# Side-chain edits in a minibinder against a K-box protein

The target was a K-box domain-containing protein from Pentapetalae.

Target sequence: MGNGMKSVVDRYNKTKEELDQLGSSTSEVKFWQREAAMLRQQLLSLQESHRQIMGEELSGLTIKDLQTLENQLEISLRGVRTKKDQLLMDEIQELNRKGNLIHQENVDLYEKINLIRQENMELKKKQIAAALMHLQR

Starting minibinder: SKERRRRKKAQIIAVLEVINAALAIHLVVIRIAEARIRASGSPGAKRALKIFRRLRRGFREERRDYRAMLRKARAQS

Modelled complex:
């Protein structure tokens, strides 16, 4: 159990470092970094709780420690649920925007095809009429 | 705008990876807390286990959903 926790913490810290290296020049990135910072504080509290549990049986979690941990977990769960909902809503909005663009492109292409068809029909009429006049001669 | 779309996708993937790693940590801590509560024999252990089991289910649901979002984001579709 302790080696698994250390491995997960190490992966988290490495991934967080990579996120910081991607830059933070936009307000979108700053918003994401603020949410990650709140998760980092929860992580630090959880690491301390884990160290207490794994390092010393005598230090044990008190009822107050469990209540604090419960509250931290409730806040974190609410936060990740809210963020998930926002990510899904953003994806829906992006898909709608792409769908509207594709639809407009199709409408434009359809109108172009109809114009070409009309011009071909007129050219065909002229070609047939010219051929008929030539044969009467 | 192709460069901006690629940069934005990389940022989303990185954030999803951070969240997935954090969710894994939360689940490990919850399981340790449950084991400790179960071993304690304290008068409030049964009630505390109910609360932490509910939290574990919630975090498992979110990890499942965030893992799916990460897989989708990594796919080029």
């Amino acid at each position: 159990m302790g080696n698994g926790m250390k491995s997960v913490v190490d992966r988290y810290n490495k991934t967080k470092e990579e996120l910081d290296q991607l830059g933070s020049s936009t307000s979108e990135v700053k918003f994401w970094q603020r949410e990650a910072a709140m998760l980092r504080q929860q992580l630090l509290s959880l690491q301390e709780s884990h160290r207490q549990i794994m390092g010393e049986e005598l230090s044990g979690l008190t009822i107050k420690d469990l209540q604090t941990l419960e509250n931290q977990l409730e806040i974190s769960l609410r936060g990740v649920r809210t963020k998930k909902d926002q990510l899904l809503m953003d994806e829906i909005q992006e898909l709608n925007r792409k769908g509207n663009l594709i639809h407009q492109e199709n409408v434009d292409l359809y109108e172009k095809i109809n114009l070409i068809r009309q011009e071909n029909m007129e050219l065909k009429k002229k070609q047939i009429a010219a051929a008929l006049m030539h044969l009467q001669r | 705008s192709k460069e901006r779309r690629r940069r934005k996708k990389a940022q989303i993937i990185a954030v999803l990876e951070v969240i997935n790693a954090a969710l894994a940590i939360h689940l490990v801590v919850i399981r340790i807390a449950e084991a400790r509560i179960r071993a304690s024999g304290s008068p409030g252990a049964k009630r505390a286990l109910k609360i932490f089991r509910r939290l574990r289910r919630g975090f498992r649901e979110e990890r499942r959903d965030y893992r799916a979002m990460l897989r989708k984001a990594r796919a080029q579709s």

All structures and binding effects described here were predicted by computation, and none was measured.

## Candidate 1

The first candidate was E17K+L23G+R36E+F59L. Binder Glu17 lay near target Glu18, Leu23 rested on target Val80, Arg36 grazed the target around Glu57, and Phe59 covered target Leu73, Ser76 and Leu77. Predicted binding was far weaker than for the start. No reliable pose emerged, so lost hydrophobic contact and a helix loosened by glycine were only possible causes.

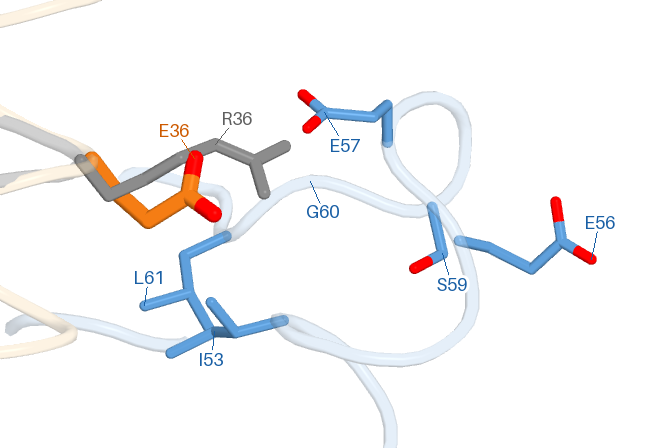
R36E overlaid on the earlier pose near target Glu56, Glu57 and Leu61, with the old side chain gray, the new orange and target residues blue. Here and below, any dashes link polar atoms that lie close in one sampled model; only those that persist from model to model count as bonds in the text.

## Candidate 2

V28I+I32M altered binder Val28, which met target Met5, and Ile32, which met target Met1, His50 and Ile53. The candidate scored level with the start and was not kept. Both new residues touched target Met1, and binder Met32 also reached target Met54, apparently an even trade of hydrophobic contacts.

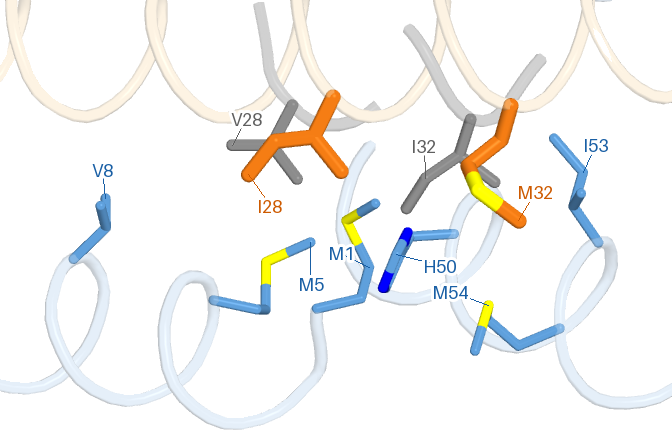
I32M and V28I beside target Met1, Met5, His50 and Met54.

## Candidate 3

Before L16F+R54N, binder Leu16 brushed target Leu87, and Arg54 formed a salt bridge with target Glu74. The pair scored below the start. Binder Phe16 gained contact with target Leu87 while binder Met69 lost it, so there was probably little to offset the vanished salt bridge.

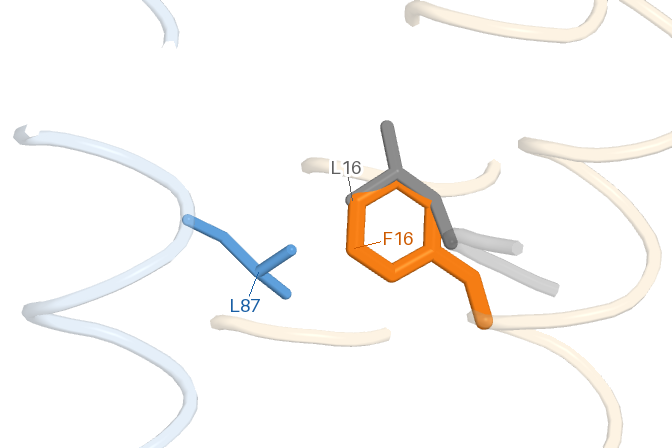
L16F beside target Leu87.

## Candidate 4

I12K+A22I+I25H+H26N edited the binder's first helix. Ile12 had no stable partner, Ala22 met target Tyr12, and Ile25 met target Met5, Val8 and Leu43. His26 contacted target Leu46 and Leu73 and hydrogen-bonded to target Ser76. Predicted binding was stronger, and all four edits entered the running best.

In a shifted pose, binder Ile22 lay against target Leu43, while His25 met target Leu43 and Gln47 and hydrogen-bonded to target His50. Binder Asn26 kept the bond to target Ser76, Lys12 grazed target Trp32, and Lys8 gained a salt bridge to target Glu28. A polar residue at position 25 plausibly suited this partly polar patch, although no edit was tested alone.

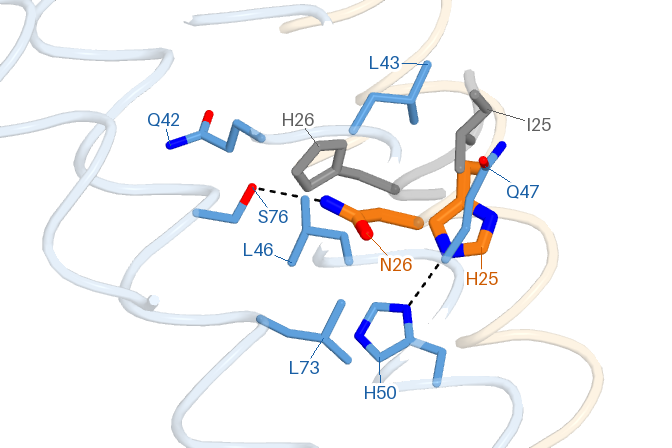
I25H and H26N among target Leu43, Gln47, His50, Leu73 and Ser76.

## Candidate 5

I22P+I32P+A33L+M69E replaced binder Ile22, Ile32 and Met69, which contacted target Leu43, Met54 and Leu87 respectively, and Ala33, which only skimmed the target. By the score, the result was inferior to the running best. Binder Leu33 reached target Leu61, Leu66 and Leu69, but the prolines made little contact and Glu69 faced target Glu91. Proline lacks the backbone hydrogen donor that a helix needs, making disruption of the first helix a likely cause.

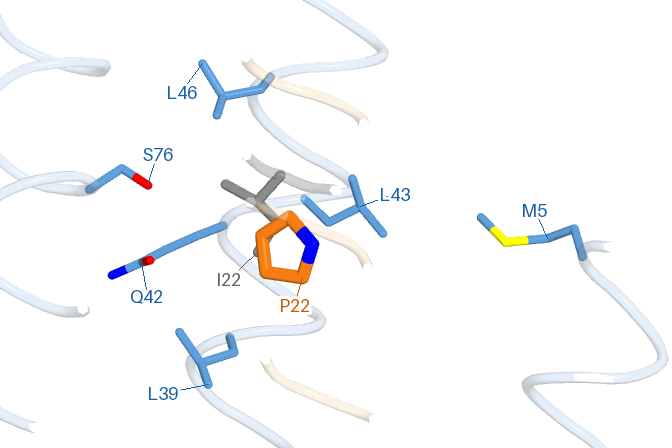
I22P near target Leu39, Leu43 and Leu46.

## Candidate 6

Q11E+M69E put acids in place of binder Gln11, against target Trp32 and Gln33, and Met69, against target Leu87. Predicted binding hardly changed, and the running best stood. Binder Glu11 kept both partners, while Glu69 again approached target Glu91. That repulsion seemed tolerable, pointing further to the prolines in the previous candidate.

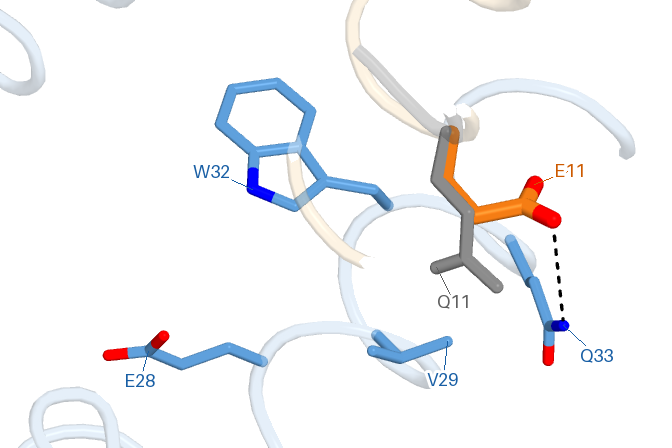
Q11E beside target Trp32 and Gln33.

## Candidate 7

Next came K12E+V15N+N26L+F59K. Binder Lys12 grazed target Trp32, and Val15 sat among target Trp32, Glu35, Ala36 and Leu39. Binder Asn26 bonded to target Ser76, which Phe59 covered along with target Leu73 and Leu77. The candidate scored far below the running best and could not be placed reliably. Polar groups at two hydrophobic sites and the loss of a hydrogen-bonding side chain may each have contributed.

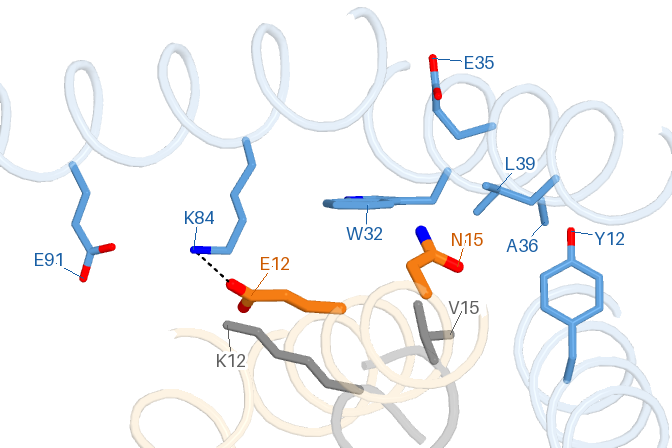
V15N and K12E with target Trp32, Glu35, Ala36 and Leu39.

## Candidate 8

R7Y+I30V changed binder Arg7, in faint contact with target Val29, and Ile30, against target Leu73. The edits were expected neither to help nor to hurt and were dropped. Binder Val30 kept its partner, and Tyr7 lay on target Val29 and hydrogen-bonded to target Gln33. These added contacts brought no evident benefit.

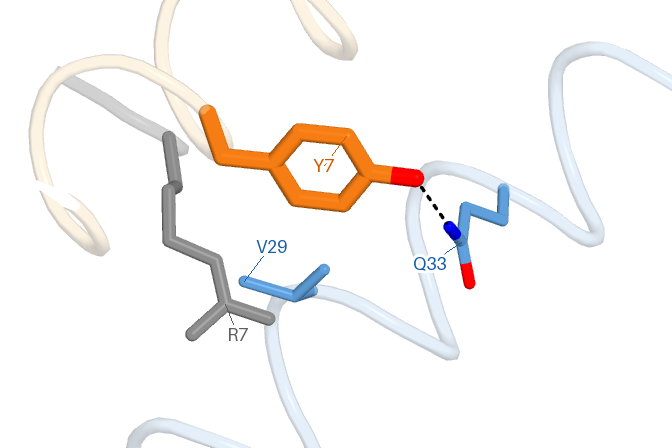
R7Y beside target Val29 and Gln33.

## Candidate 9

L16M+I22A replaced binder Leu16, which brushed target Leu87, and Ile22, which rested on target Leu43. The candidate roughly matched the running best in score without replacing it. Binder Met16 engaged target Leu87, and Val18 moved onto target Leu43 as positions 22 and 25 withdrew. Such compensation may have made the isoleucine dispensable.

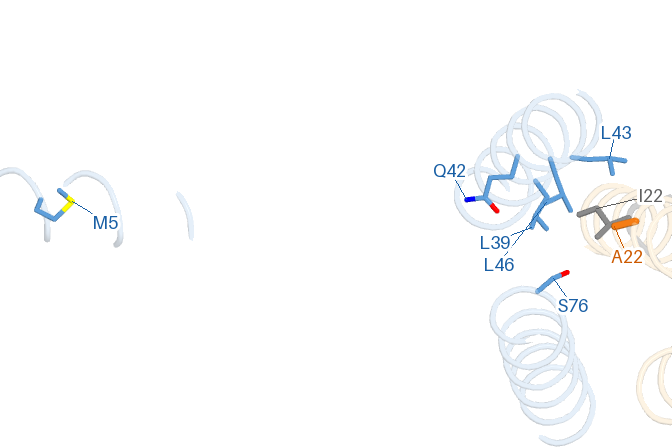
I22A near target Leu39, Leu43 and Leu46.

## Candidate 10

A14L+L55G+F59I+K72E spanned both binder helices. Ala14 grazed target Arg40, Leu55 met target Glu70, Leu73 and Glu74, Phe59 covered target Leu73, Ser76 and Leu77, and Lys72 paired with target Glu91. Predicted binding was much weaker than for the running best. Binder Leu14 found target Tyr12 and Thr15, but Gly55 and Ile59 lost nearly all contact and Glu72 faced a like charge. The second helix had probably lost its grip at several points.

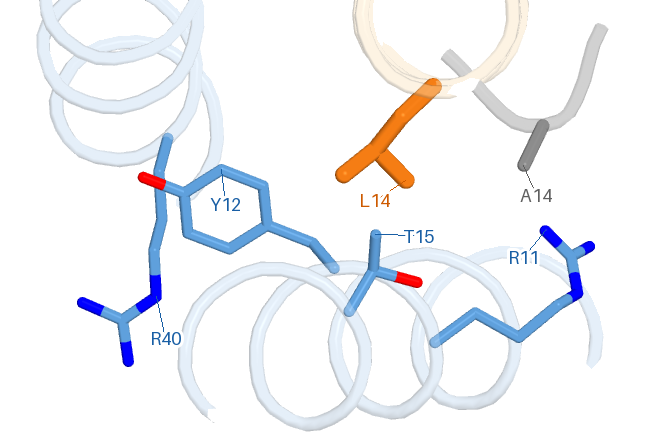
A14L with target Tyr12, Thr15 and Arg40.

## Candidate 11

R36K+A48G altered binder Arg36, hydrogen-bonded to the backbone of target Met54, and Ala48, lightly touching target Leu66. The score was essentially unchanged, and neither edit was retained. Binder Lys36 preserved the bond and contacted target Leu61, suggesting that either long, basic side chain served. Binder Gly48 made no lasting contact.

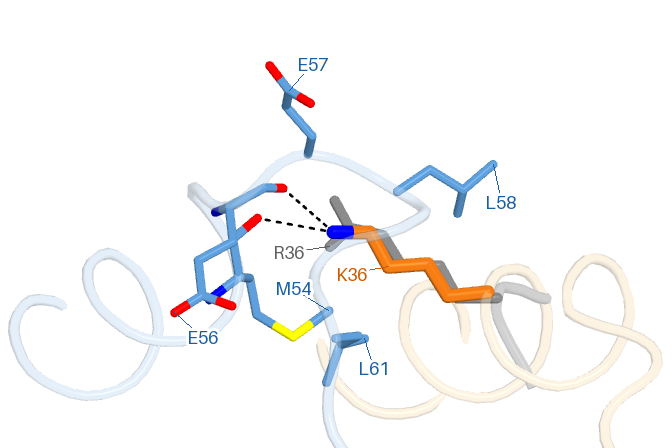
R36K beside target Met54 and Leu61.

## Candidate 12

Before Q11K+A33Q+R36I+F52I, binder Gln11 met target Trp32 and Gln33, Ala33 skimmed the target, and Arg36 bonded to target Met54. Binder Phe52 spanned target Leu66, Leu69, Glu70 and Leu73. This combination was expected to hurt. The pose shifted, with binder Lys11 pairing with target Glu28 in place of binder Lys8, and Gln33 and Ile36 of the binder reaching target Leu66. Binder Ile52 only grazed target Leu73, so losing the ring may have outweighed these gains.

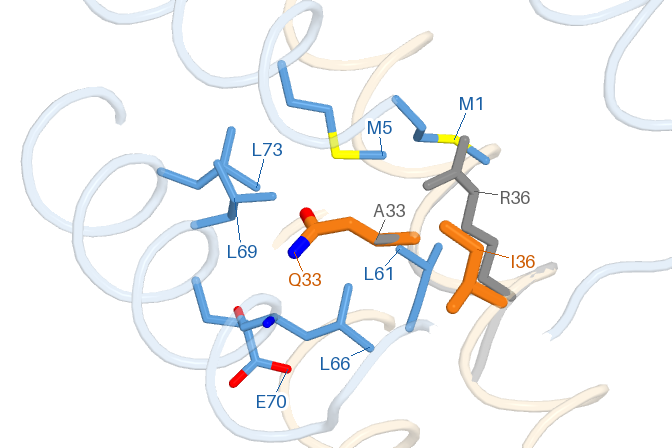
R36I and A33Q near target Leu61, Leu66 and Leu69, with the old binder overlaid on the new pose.

## Candidate 13

R7F+A21I+A33K+L55R changed three marginal binder contacts, Arg7, Ala21 and Ala33, together with Leu55, which lay on target Glu70, Leu73 and Glu74. The candidate was markedly inferior to the running best by the score. Binder Lys33 and Arg55 formed salt bridges with target Glu56 and Glu70 respectively, but the pose moved, taking Phe7 to target Leu19 and Ile21 to target Val8. Long, charged side chains may have fitted poorly beside the target's leucines.

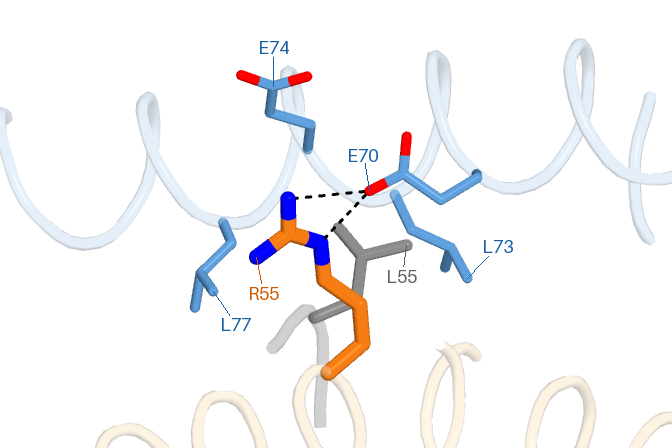
L55R among target Glu70, Leu73, Glu74 and Leu77.

## Candidate 14

V29Y+A33Q+F52L+E62W revisited binder Ala33 and Phe52, both near target Leu69. It also replaced binder Val29, on target His50 and Leu69, and Glu62, salt-bridged to target Arg81 and Lys84. Predicted binding fell far below that of the running best. Binder Tyr29 kept its partners, Gln33 and Leu52 met only target Leu69, and Trp62 offered bulk without charge. The lost salt bridges and reduced contact at position 52 were plausible causes.

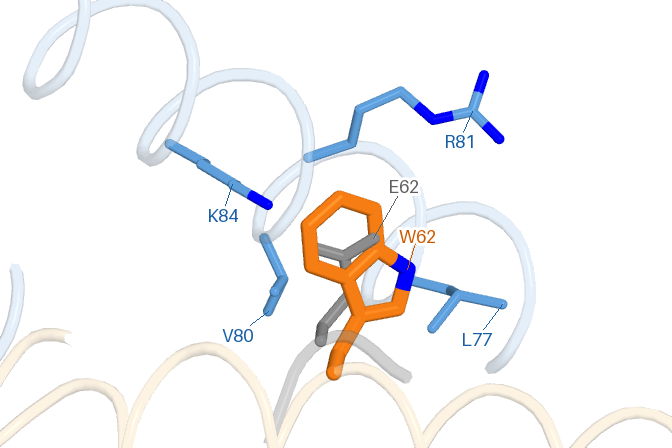
E62W among target Leu77, Val80, Arg81 and Lys84.

## Candidate 15

Q11A+A21E edited binder Gln11, against target Trp32 and Gln33, and Ala21, just touching target Leu43. The candidate scored above the running best, and both edits were carried forward. Binder Ala11 kept both partners, while Glu21 rested on target Leu43 and formed a salt bridge with target Arg40. Binder Lys8 additionally reached target Trp32 and Asp90, and Ile19 reached target Val80. The new charge pair, a closer fit allowed by alanine, or both could have been responsible.

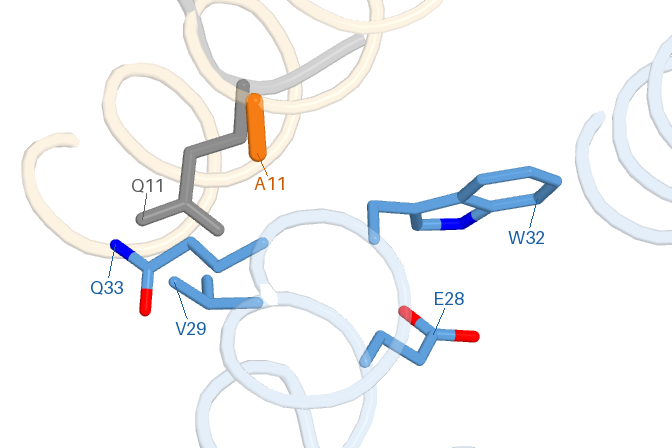
Q11A beside target Trp32 and Gln33.

## Candidate 16

R4T+I19R+V29F+L55V followed. Binder Arg4 hydrogen-bonded to target Ser25, Ile19 met target Leu39, Val80 and Lys83, Val29 met target His50 and Leu69, and Leu55 met target Glu70, Leu73 and Glu74. Predicted binding was weaker than for the new running best. Binder Phe29 gained contacts, but Thr4 lost the bond and Val55 kept only target Leu73. Binder Arg19 paired with target Glu35 yet approached target Lys83, perhaps an unfavorable setting for a positive charge.

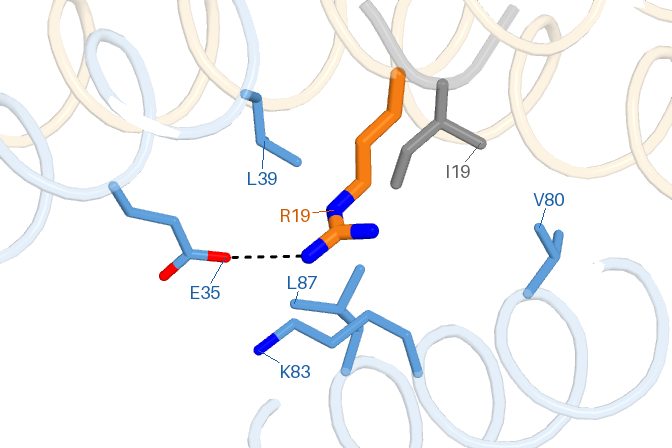
I19R among target Glu35, Leu39, Val80 and Lys83.

## Candidate 17

R7D+I30A replaced binder Arg7, on target Val29, and Ile30, on target Leu73. The score barely moved, leaving the running best in place. Binder Asp7 kept its contact despite the reversed charge, while Ala30 lost its own. As in candidate 8, both positions appeared permissive.

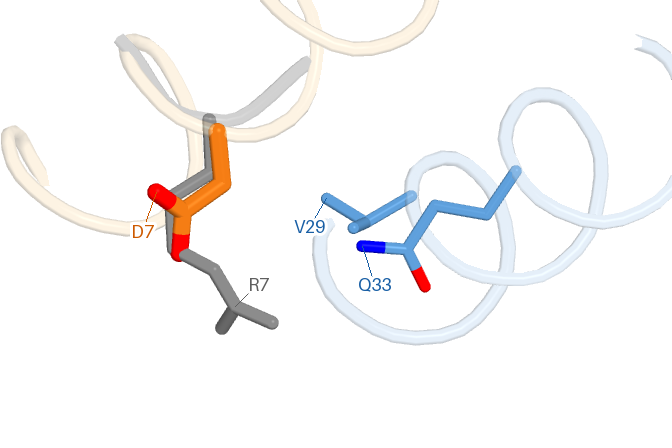
R7D near target Val29 and Gln33.

## Candidate 18

Before K8M+E21V+H25Q+L55A, binder Lys8 paired with target Glu28, Asp90 and Glu94, and Glu21 with target Arg40. Binder His25 bonded to target His50, and Leu55 lay across target Glu70, Leu73 and Glu74. Predicted binding was about the same, and the edits were not adopted. Binder Met8 and Val21 retained packing without salt bridges, Gln25 kept the hydrogen bond, and Ala55 merely brushed target Leu73. Neither those bridges nor the leucine seemed essential.

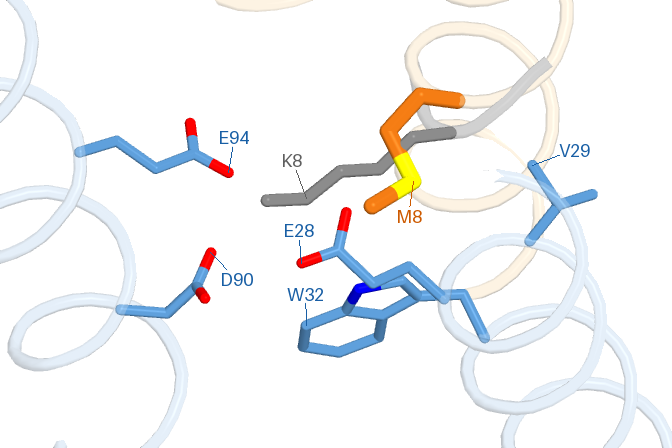
K8M with target Glu28, Trp32, Asp90 and Glu94.

## Candidate 19

E21D+I51R+F59Q+D65F altered binder Glu21 and Asp65, paired with target Arg40 and Lys84 respectively, Ile51, on target Glu70, and Phe59, on target Leu73, Ser76 and Leu77. The candidate scored on a par with the running best, which was retained. Both salt bridges disappeared, while binder Arg51 kept its partner. Binder Gln59 touched target Leu77 and bonded to the backbone of target Leu73, and Phe65 lay on target Lys84 and Leu88, possibly offsetting the losses.

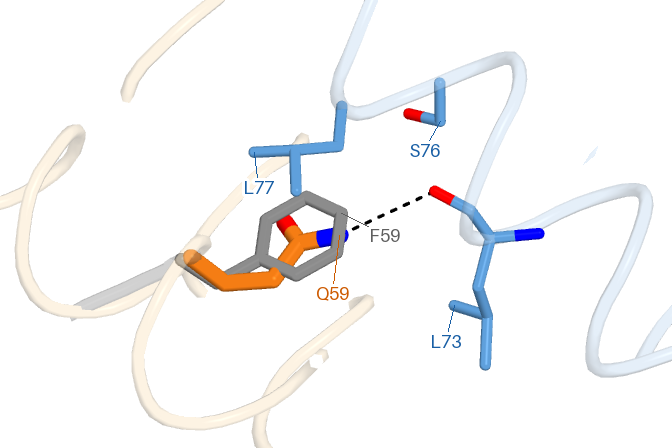
F59Q beside target Leu73, Ser76 and Leu77.

## The best design and what the target favored

Candidate 15 was best overall, carrying Q11A+I12K+A21E+A22I+I25H+H26N, with predicted binding far stronger than at the start.

Final sequence: SKERRRRKKAAKIAVLEVINEILAHNLVVIRIAEARIRASGSPGAKRALKIFRRLRRGFREERRDYRAMLRKARAQS

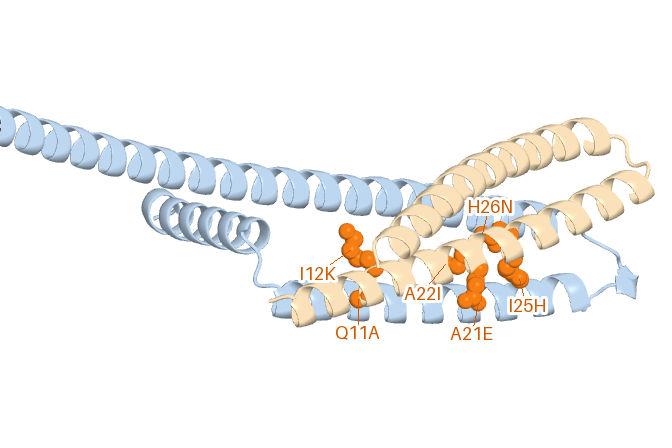
The final complex, with the target pale blue, the binder pale orange and side chains that differ from the start as orange spheres.

The predictions favored a hydrophobic face across both binder helices. Val15, Val18 and Ile19 met the target around Trp32 to Arg40, while binder Phe52, Leu55 and Phe59 covered target Leu66 to Leu77. Every candidate lacking Phe52 scored lower, though always with other edits. Most replacements at 55 and 59 also accompanied losses, but Ala55 and Gln59 were tolerated in combination.

Around this face, the favored design had hydrogen-bonding side chains at binder positions 25 and 26, facing target His50 and Ser76, and glutamine also served at 25. It had an acid at 62 for target Arg81 and Lys84, and a base at 72 for target Glu91. Binder Ala11 and Glu21 were expected to help together, although the salt bridge at 21 appeared replaceable, as did the side chains at 7 and 30.

On the evidence of combined edits, the predictions argued against proline within the first helix, glycine at packed positions, polar or charged residues at 15 and 19, and anything larger than alanine at 33.